A valine on one of the target's strands offers its backbone to a nanobody, whose CDR3 loop hydrogen-bonds to it, main chain to main chain. The target is a bacterial CMP/dCMP-type deaminase domain-containing protein, possibly just one domain of it. Every structure and every shift in binding described here comes from computation, with nothing measured.

Target sequence: MNHFIELALEEARKGMLAGKGGPFGAAVVKDGQVLSIACNEVLYSQDPTAHAEILAIRRASELLRNYDLSGCIIYATGSPCPMCLAAIMWANIKTVYYSASLEEAEQIGFRDSMIYRHLRGEESILDMNQIKSGAVLALYEEYGKLGKAIY

Starting nanobody: QVQLVESGGGLVQAGGSLRLSCAASGRISSRWSMGWFRQAPGKEREFVAAILQAYDITYYADSVKGRFTISRDNAKNTVYLQMNSLKPEDTAVYYCAASSRPGLSIDEEKYDYWGQGTQVTVSS

In silico complex, binder last:
């Protein structure tokens, strides 16, 4: 049995039974060291973004004092939703292991498929409106002149 | 320079309980794991339990899960292993260990500091 998935599963079970959120868990690992384990805390925090993967990424970054999680692996009890996949990519995590498929999670009522359909152009969920601003563009130029990191 | 000293070992009858303590002298970061390993006569040293203070992460070997509890008292710089429902198979020298890298591991080679060990003997 993969013990990192088992750690994520145990955390998911504890969180679910404590009423923190859905039955989802995640662990972030680097060089065989577990940096974080988290469960879904959407109900606990009333935070729609408090998915297990998001919390695990945040806690691993805090433990390492680094936003760059290059070389880390994330283990999730279920296939990450599009929000969590984007977070994983922003963290520079290249390897994801997951157990339950997207379809298996949808069988218990957690539906990520509408987000995928929106991203593929098959469904319009968001009303996107652009407001052009020279001041915003000037701010971007200021950042470039400061020589700050691109992340 | 970290020194770890175990205590609390001894002889106990099967079904009994013992509490091991591991006192650390020197700096132990809250971002490091501390853990317990054990070695029975003629066997290789094996992982028992580990704790990382950050977010209270604990991990147990399957053979002790539900019977052993690892905990940490940061004010005393001490880690404990509460061992309940002891079996003759738990007879071993128990070693406290600490890692000098962030995170929790079950691999003994990730642990840089080791205690001298304390004998636990469980009689039938």
């Amino acid at each position: 049995m993969n013990h990192f998935i088992e750690l994520a599963l145990e955390e998911a079970r504890k969180g679910m039974l404590a009423g923190k959120g859905g039955p989802f868990g995640a662990a972030v690992v680097k060089d065989g060291q577990v940096l974080s384990i988290a469960c879904n805390e959407v109900l606990y925090s009333q935070d729609p973004t408090a998915h297990a993967e998001i919390l695990a990424i945040r806690r691993a970054s805090e433990l390492l004092r680094n936003y760059d999680l290059s070389g880390c692996i994330i283990y999730a009890t279920g296939s990450p939703c599009p929000m969590c996949l984007a977070a994983i990519m922003w963290a520079n995590i290249k390897t994801v292991y997951y157990s339950a498929s997207l379809e298996e999670a949808e069988q218990i009522g957690f539906r990520d498929s509408m987000i995928y359909r929106h991203l593929r152009g098959e469904e319009s969920i968001l009303d996107m409106n652009q407001i052009k601003s020279g001041a915003v563009l000037a701010l971007y130029e200021e950042y470039g002149k400061l020589g700050k990191a691109i992340y | 320079q970290v020194q770890l000293v175990e205590s609390g070992g001894g002889l106990v009858q099967a079904g009994g309980s013992l509490r091991l303590s591991c006192a650390a002298s020197g700096r132990i970061s809250s971002r490091w794991s501390m853990g317990w390993f054990r070695q029975a006569p003629g066997k290789e040293r094996e992982f028992v339990a580990a704790i990382l203070q950050a977010y209270d992460i604990t991990y147990y070997a399957d053979s002790v899960k539900g019977r052993f509890t690892i905990s940490r008292d940061n004010a005393k710089n001490t880690v404990y292993l509460q061992m309940n429902s002891l079996k003759p198979e738990d007879t071993a020298v128990y070693y406290c260990a600490a890692s000098s890298r962030p995170g929790l591991s079950i691999d003994e080679e990730k642990y840089d500091y080791w205690g001298q060990g304390t004998q636990v003997t469980v009689s039938s």

Residues are numbered sequentially along each chain, without an antibody numbering scheme. The valine is target Val34, and its partner is binder Leu104. Nearby, binder Ser105 and Lys110 touch target Gln33, while binder Pro102 rests on target Leu63 and Leu64. CDR2 lies against target helices and a strand, and CDR1 reaches target Arg65. All replacements are in the binder, and each variant is built on and compared with the incumbent, the best design so far.

## Three replacements in CDR3

With p.Gly103Met/p.Leu104Met/p.Lys110Tyr, the modelled interface deteriorates sharply. In the incumbent, Gly103 skims target Gln33, Val34, Leu35 and Leu63, Leu104 makes the backbone bond, and Lys110 hydrogen-bonds to the backbone of target Asp31. The variant has no reliable pose. Crowding at 103 or loss of the lysine's amine could be responsible, but the three effects cannot be separated.

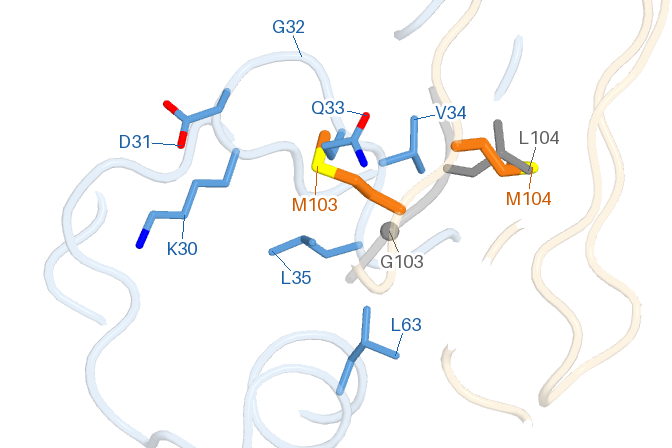
Replacements p.Gly103Met/p.Leu104Met laid onto the incumbent's pose near target Gln33, Val34, Leu35 and Leu63, with old side chains gray, new ones orange and target residues blue. Dashes in these pictures mark polar contacts in a single prediction; the text counts only contacts that most of the models share.

## Phenylalanine at 59

The replacement p.Tyr59Phe makes the modelled interface deteriorate. Binder Tyr59, in CDR2, packs against His3 and Leu7 on the target's first helix. Phenylalanine keeps the ring and drops only the hydroxyl, yet the variant cannot be placed with confidence. That hydroxyl has no identified hydrogen bond to the target, so the contacts leave the loss unexplained.

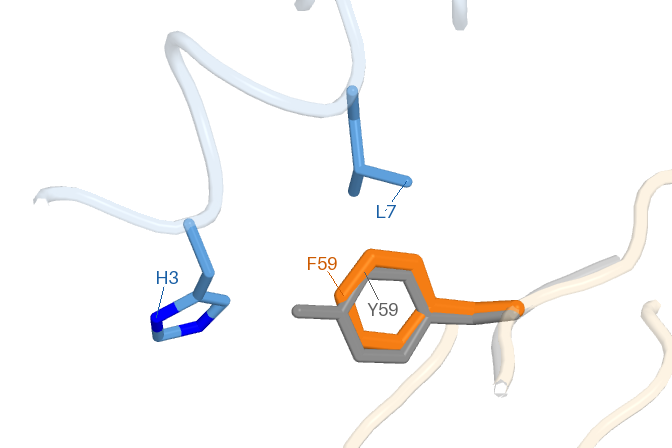
The p.Tyr59Phe variant superimposed on the incumbent's pose, beside target His3 and Leu7.

## Arginine at 55

For p.Tyr55Arg, the modelled interface deteriorates. Binder Tyr55 does two jobs in CDR2, lying against target Arg59 and hydrogen-bonding to target Glu62. An arginine could pair with the glutamate, though it would also bring its charge near the target's arginine. The predicted pose is too uncertain to show whether either happens.

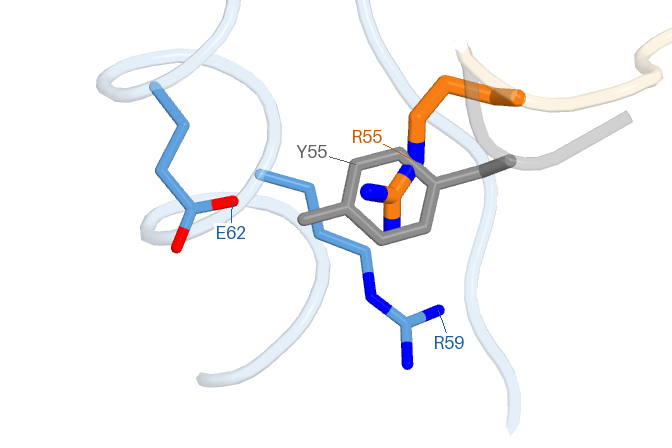
Binder p.Tyr55Arg with target Arg59 and Glu62.

## Arginine at 110

Under p.Lys110Arg, the modelled interface deteriorates. Besides bonding to the backbone of target Asp31, binder Lys110 packs along target Gln33. Arginine preserves the positive charge, but no dependable pose emerges. Its broad, flat guanidinium group may fit this loop less well than lysine's compact amine.

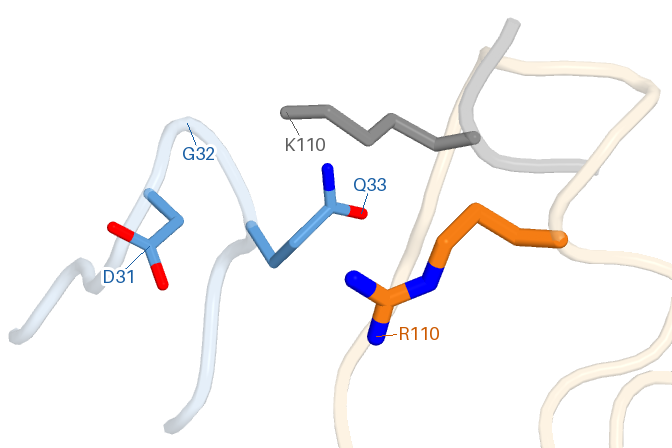
Binder p.Lys110Arg next to target Asp31, Gly32 and Gln33.

## Arginine at 99

Introducing p.Ser99Arg causes the modelled interface to deteriorate. Binder Ser99, early in CDR3, has no consistent contact with the target, so no direct bond is sacrificed. The variant's placement is nevertheless uncertain. A long, charged side chain may be hard to accommodate near target Gln33, or may disturb the binder's own loop.

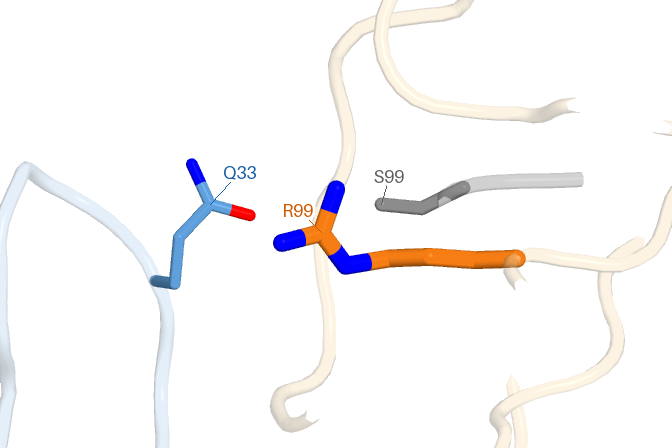
Binder p.Ser99Arg and target Gln33.

## Leucine at 55

With p.Tyr55Leu, the modelled interface deteriorates, and the complex has no trustworthy arrangement. Leucine could offer hydrophobic packing in place of the tyrosine ring, but its side chain cannot hydrogen-bond to target Glu62. A plausible inference is that this position benefits from a polar tip able to reach the glutamate.

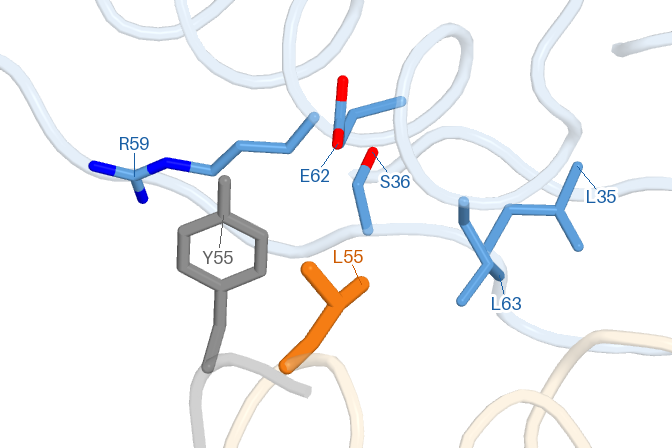
Binder p.Tyr55Leu among target Leu35, Ser36, Arg59, Glu62 and Leu63.

## Serine at 103

After p.Gly103Ser, the modelled interface deteriorates. Binder Gly103 only grazes the target strand and Leu63, yet even this small addition leaves the pose unresolved. Glycine takes up little room and allows backbone angles that other residues resist. Either property could matter right beside the backbone bond to target Val34.

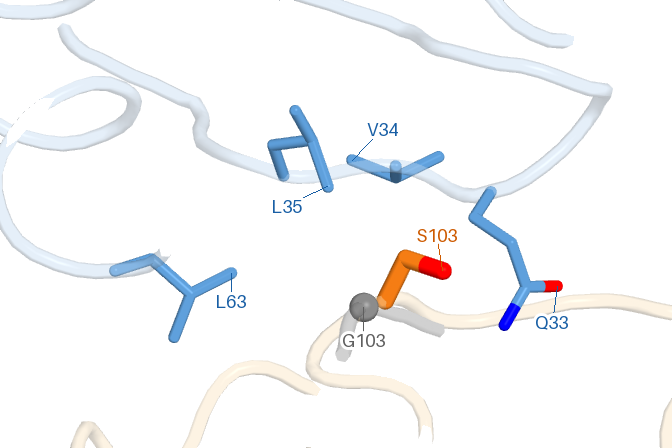
The p.Gly103Ser variant overlaid on the incumbent's pose, near target Gln33, Val34, Leu35 and Leu63.

## Positions 30, 99 and 104

With p.Ser30Asp/p.Ser99Asn/p.Leu104Ile, the modelled interface improves, and this variant becomes the incumbent. Neither serine has a steady target contact beforehand. Now binder Asp30, in CDR1, brushes target Arg65, and the short amide of Asn99 hydrogen-bonds to target Gln33. Ile104 keeps the backbone bond to target Val34 and also packs against that residue. Its branching near the backbone suits an extended, strand-like shape. Any of these could contribute, and none is tested alone.

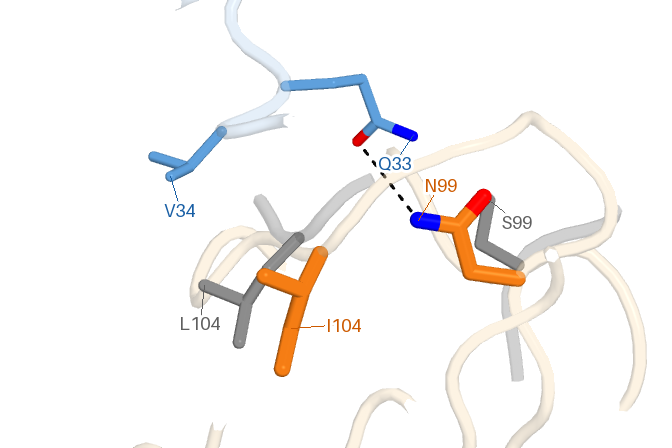
Binder p.Ser99Asn/p.Leu104Ile facing target Gln33 and Val34.

## Valine at 106

The replacement p.Ile106Val leaves the modelled interface essentially unchanged, so the incumbent stays. Neither isoleucine nor the shorter valine at this CDR3 position makes a lasting target contact. Trimming a carbon that was not packing on the target appears to cost little and gain little.

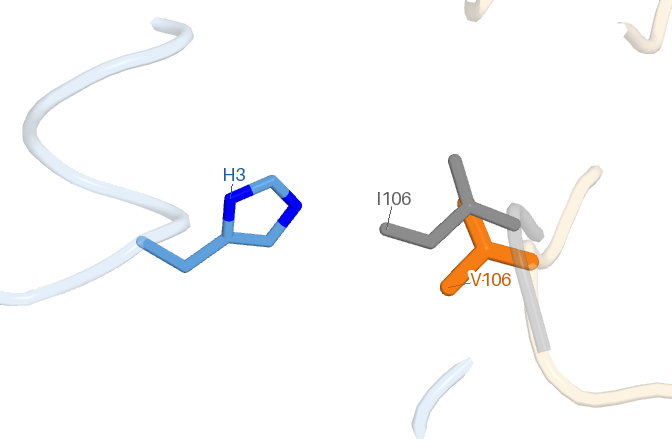
Binder p.Ile106Val with target His3.

## Isoleucine at 52

For p.Leu52Ile, the modelled interface deteriorates severely. Binder Leu52, in CDR2, makes only a glancing contact with target Leu63, and its isomer yields no credible pose. So light a contact does not explain so large a loss. Moving the branch closer to the backbone may upset how the binder's loops fit together.

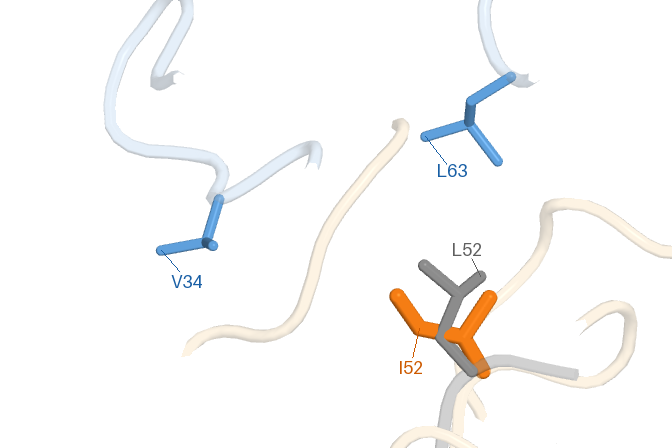
The p.Leu52Ile variant placed on the incumbent's pose, with target Val34 and Leu63.

## Arginine at 55 in the new background

When p.Tyr55Arg is made in the current incumbent, the modelled interface holds about level. Binder Arg55 packs against target Arg59 and Leu63, and a salt bridge to target Glu62 takes over from the tyrosine's hydrogen bond. The nearby like charge may offset that pairing. Tyr55 is retained. The same replacement was harmful in the starting design, so its effect seems to depend on the rest of the binder.

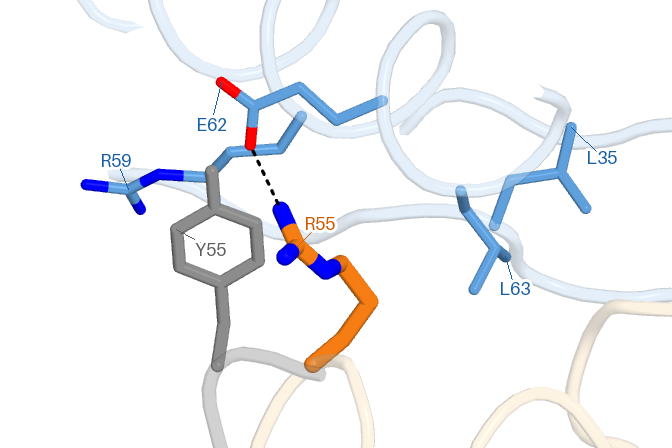
Binder p.Tyr55Arg surrounded by target Leu35, Arg59, Glu62 and Leu63.

## Arginine at 59

Under p.Tyr59Arg, the modelled interface deteriorates drastically. In this incumbent, binder Tyr59 packs on target Leu7, with target Val34 and Ile37 close by. The arginine variant cannot be reliably positioned. Exchanging an aromatic ring for a charge probably suits these hydrophobic neighbours poorly.

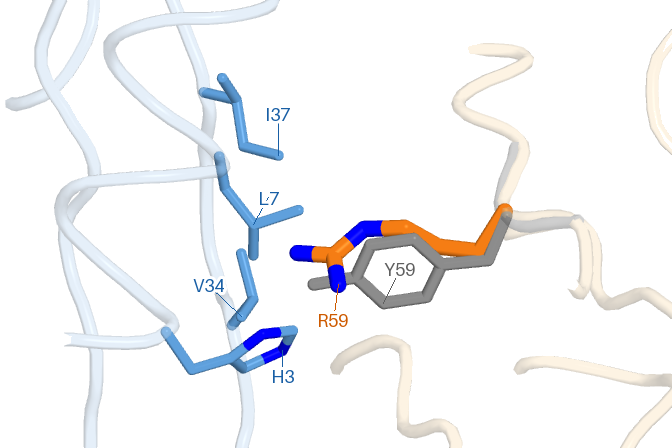
The p.Tyr59Arg variant superimposed on the incumbent's pose, near target His3, Leu7, Val34 and Ile37.

## Phenylalanine at 59 in the new background

Made in the current incumbent, p.Tyr59Phe improves the modelled interface and is carried forward. Where tyrosine packs only on target Leu7, Phe59 also reaches target Val34 and Ile37. Without its hydroxyl, the ring may settle more easily into this nonpolar patch. That advantage is conditional, since the identical replacement hurt the starting design. The intervening changes at 30, 99 and 104 may position the ring differently.

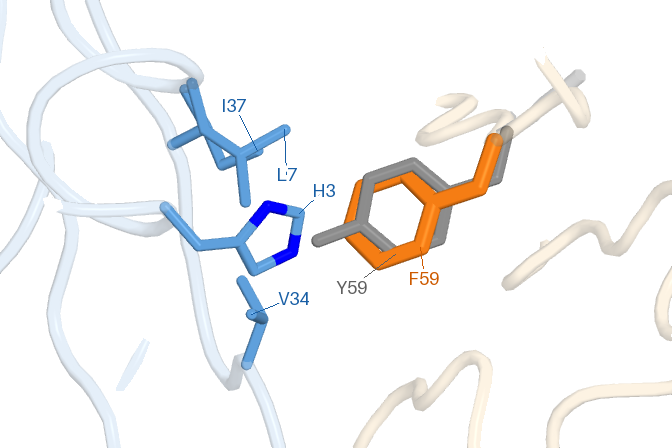
Binder p.Tyr59Phe with target His3, Leu7, Val34 and Ile37.

## Positions 102, 103 and 110

With p.Pro102Thr/p.Gly103Ile/p.Lys110Asn, the modelled interface deteriorates steeply, leaving no convincing pose. The incumbent's Pro102 packs on target Leu63 and Leu64 and makes a backbone hydrogen bond to target Gln33. The variant removes that rigid ring, adds bulk at Gly103 and shortens the side chain that reaches target Asp31. Blame cannot be apportioned, though the result agrees with the single replacements at 103 and 110.

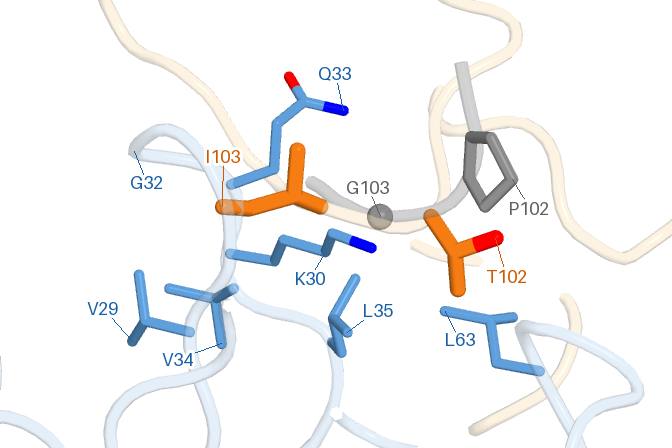
Replacements p.Pro102Thr/p.Gly103Ile overlaid on the incumbent's pose, by target Gln33, Val34, Leu35 and Leu63.

## Phenylalanine at 106

The modelled interface improves with p.Ile106Phe, giving a new incumbent. Binder Phe106 packs on target His3, which neither isoleucine nor valine steadily touches, so the ring's longer reach is a likely reason. Contacts shift elsewhere too. Binder Asp30 forms a salt bridge with target Arg65, and the binder's framework Lys65 forms one with target Glu10, while binder Arg31 loses its hydrogen bond to the backbone of target Leu63. The gain may therefore include a wider readjustment.

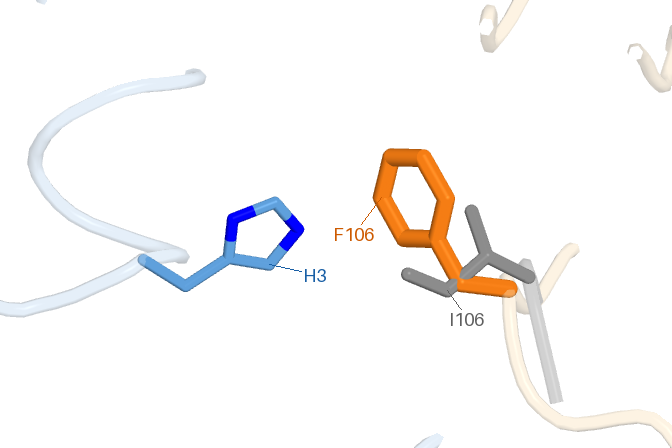
Binder p.Ile106Phe alongside target His3.

## Positions 31, 52 and 59

For p.Arg31Lys/p.Leu52Thr/p.Phe59Ser, the modelled interface deteriorates greatly. In the incumbent, binder Arg31 packs on target Leu63 and Arg65, despite sharing the latter's charge. Leu52 now also packs on target Leu63, and Phe59 covers target Leu7 and Val34. The variant's pose is indeterminate. Two hydrophobic side chains become small and polar, which probably weakens packing, but the individual effects are unknown.

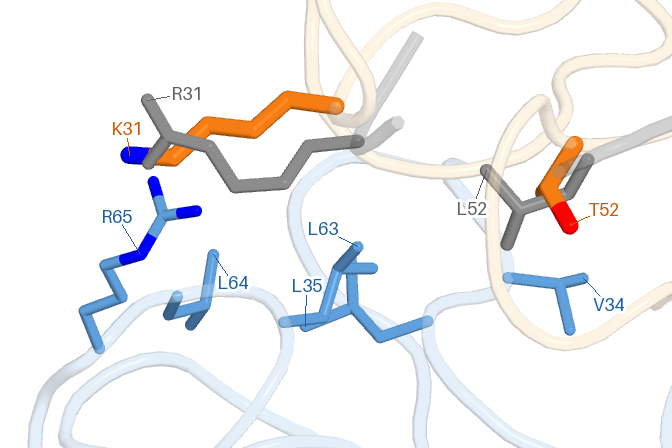
Binder p.Arg31Lys/p.Leu52Thr near target Val34, Leu35, Leu63, Leu64 and Arg65.

The best design overall carries p.Ser30Asp/p.Tyr59Phe/p.Ser99Asn/p.Leu104Ile/p.Ile106Phe. Its modelled interface is greatly improved over the start, and its pose is predicted with confidence.

Final nanobody: QVQLVESGGGLVQAGGSLRLSCAASGRISDRWSMGWFRQAPGKEREFVAAILQAYDITFYADSVKGRFTISRDNAKNTVYLQMNSLKPEDTAVYYCAANSRPGISFDEEKYDYWGQGTQVTVSS

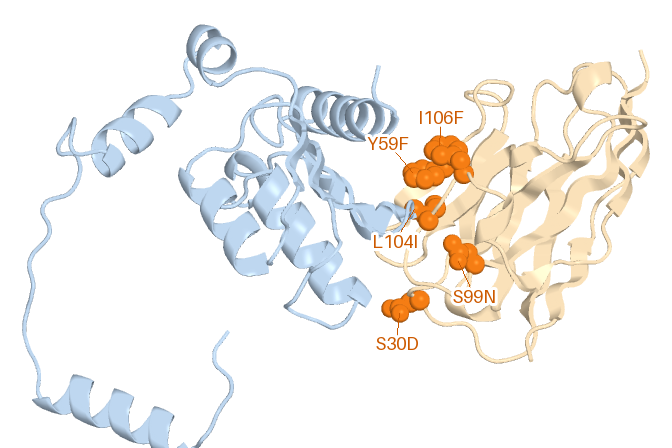
The whole final complex, with the target pale blue, the binder pale orange and side chains that differ from the start as orange spheres.

The predictions favor a binder whose CDR3 follows the target strand closely. Binder Ile104 supplies a backbone bond and packing at target Val34, while Asn99 and the backbones of Arg101 and Pro102 hydrogen-bond to target Gln33. Glycine is preferred at binder 103, and lysine at 110, where it reaches the backbone of target Asp31.

Around that strand, the models favor hydrophobic cover: binder Leu52 and Pro102 on target Leu63, Phe59 on target Leu7 and Val34, and Phe106 on target His3. Binder 55 appears to need a long side chain with a polar tip for target Glu62, with tyrosine the more dependable choice. Binder Asp30 and Lys65 add complementary charges for target Arg65 and Glu10, though neither is tested alone.

The predictions discourage enlarging binder Gly103, branching near the backbone at 52, leucine at 55, and arginine at 59, 99 or 110. They also favor retesting a rejected replacement once the design has changed, because the same side chain can fare differently in a new background.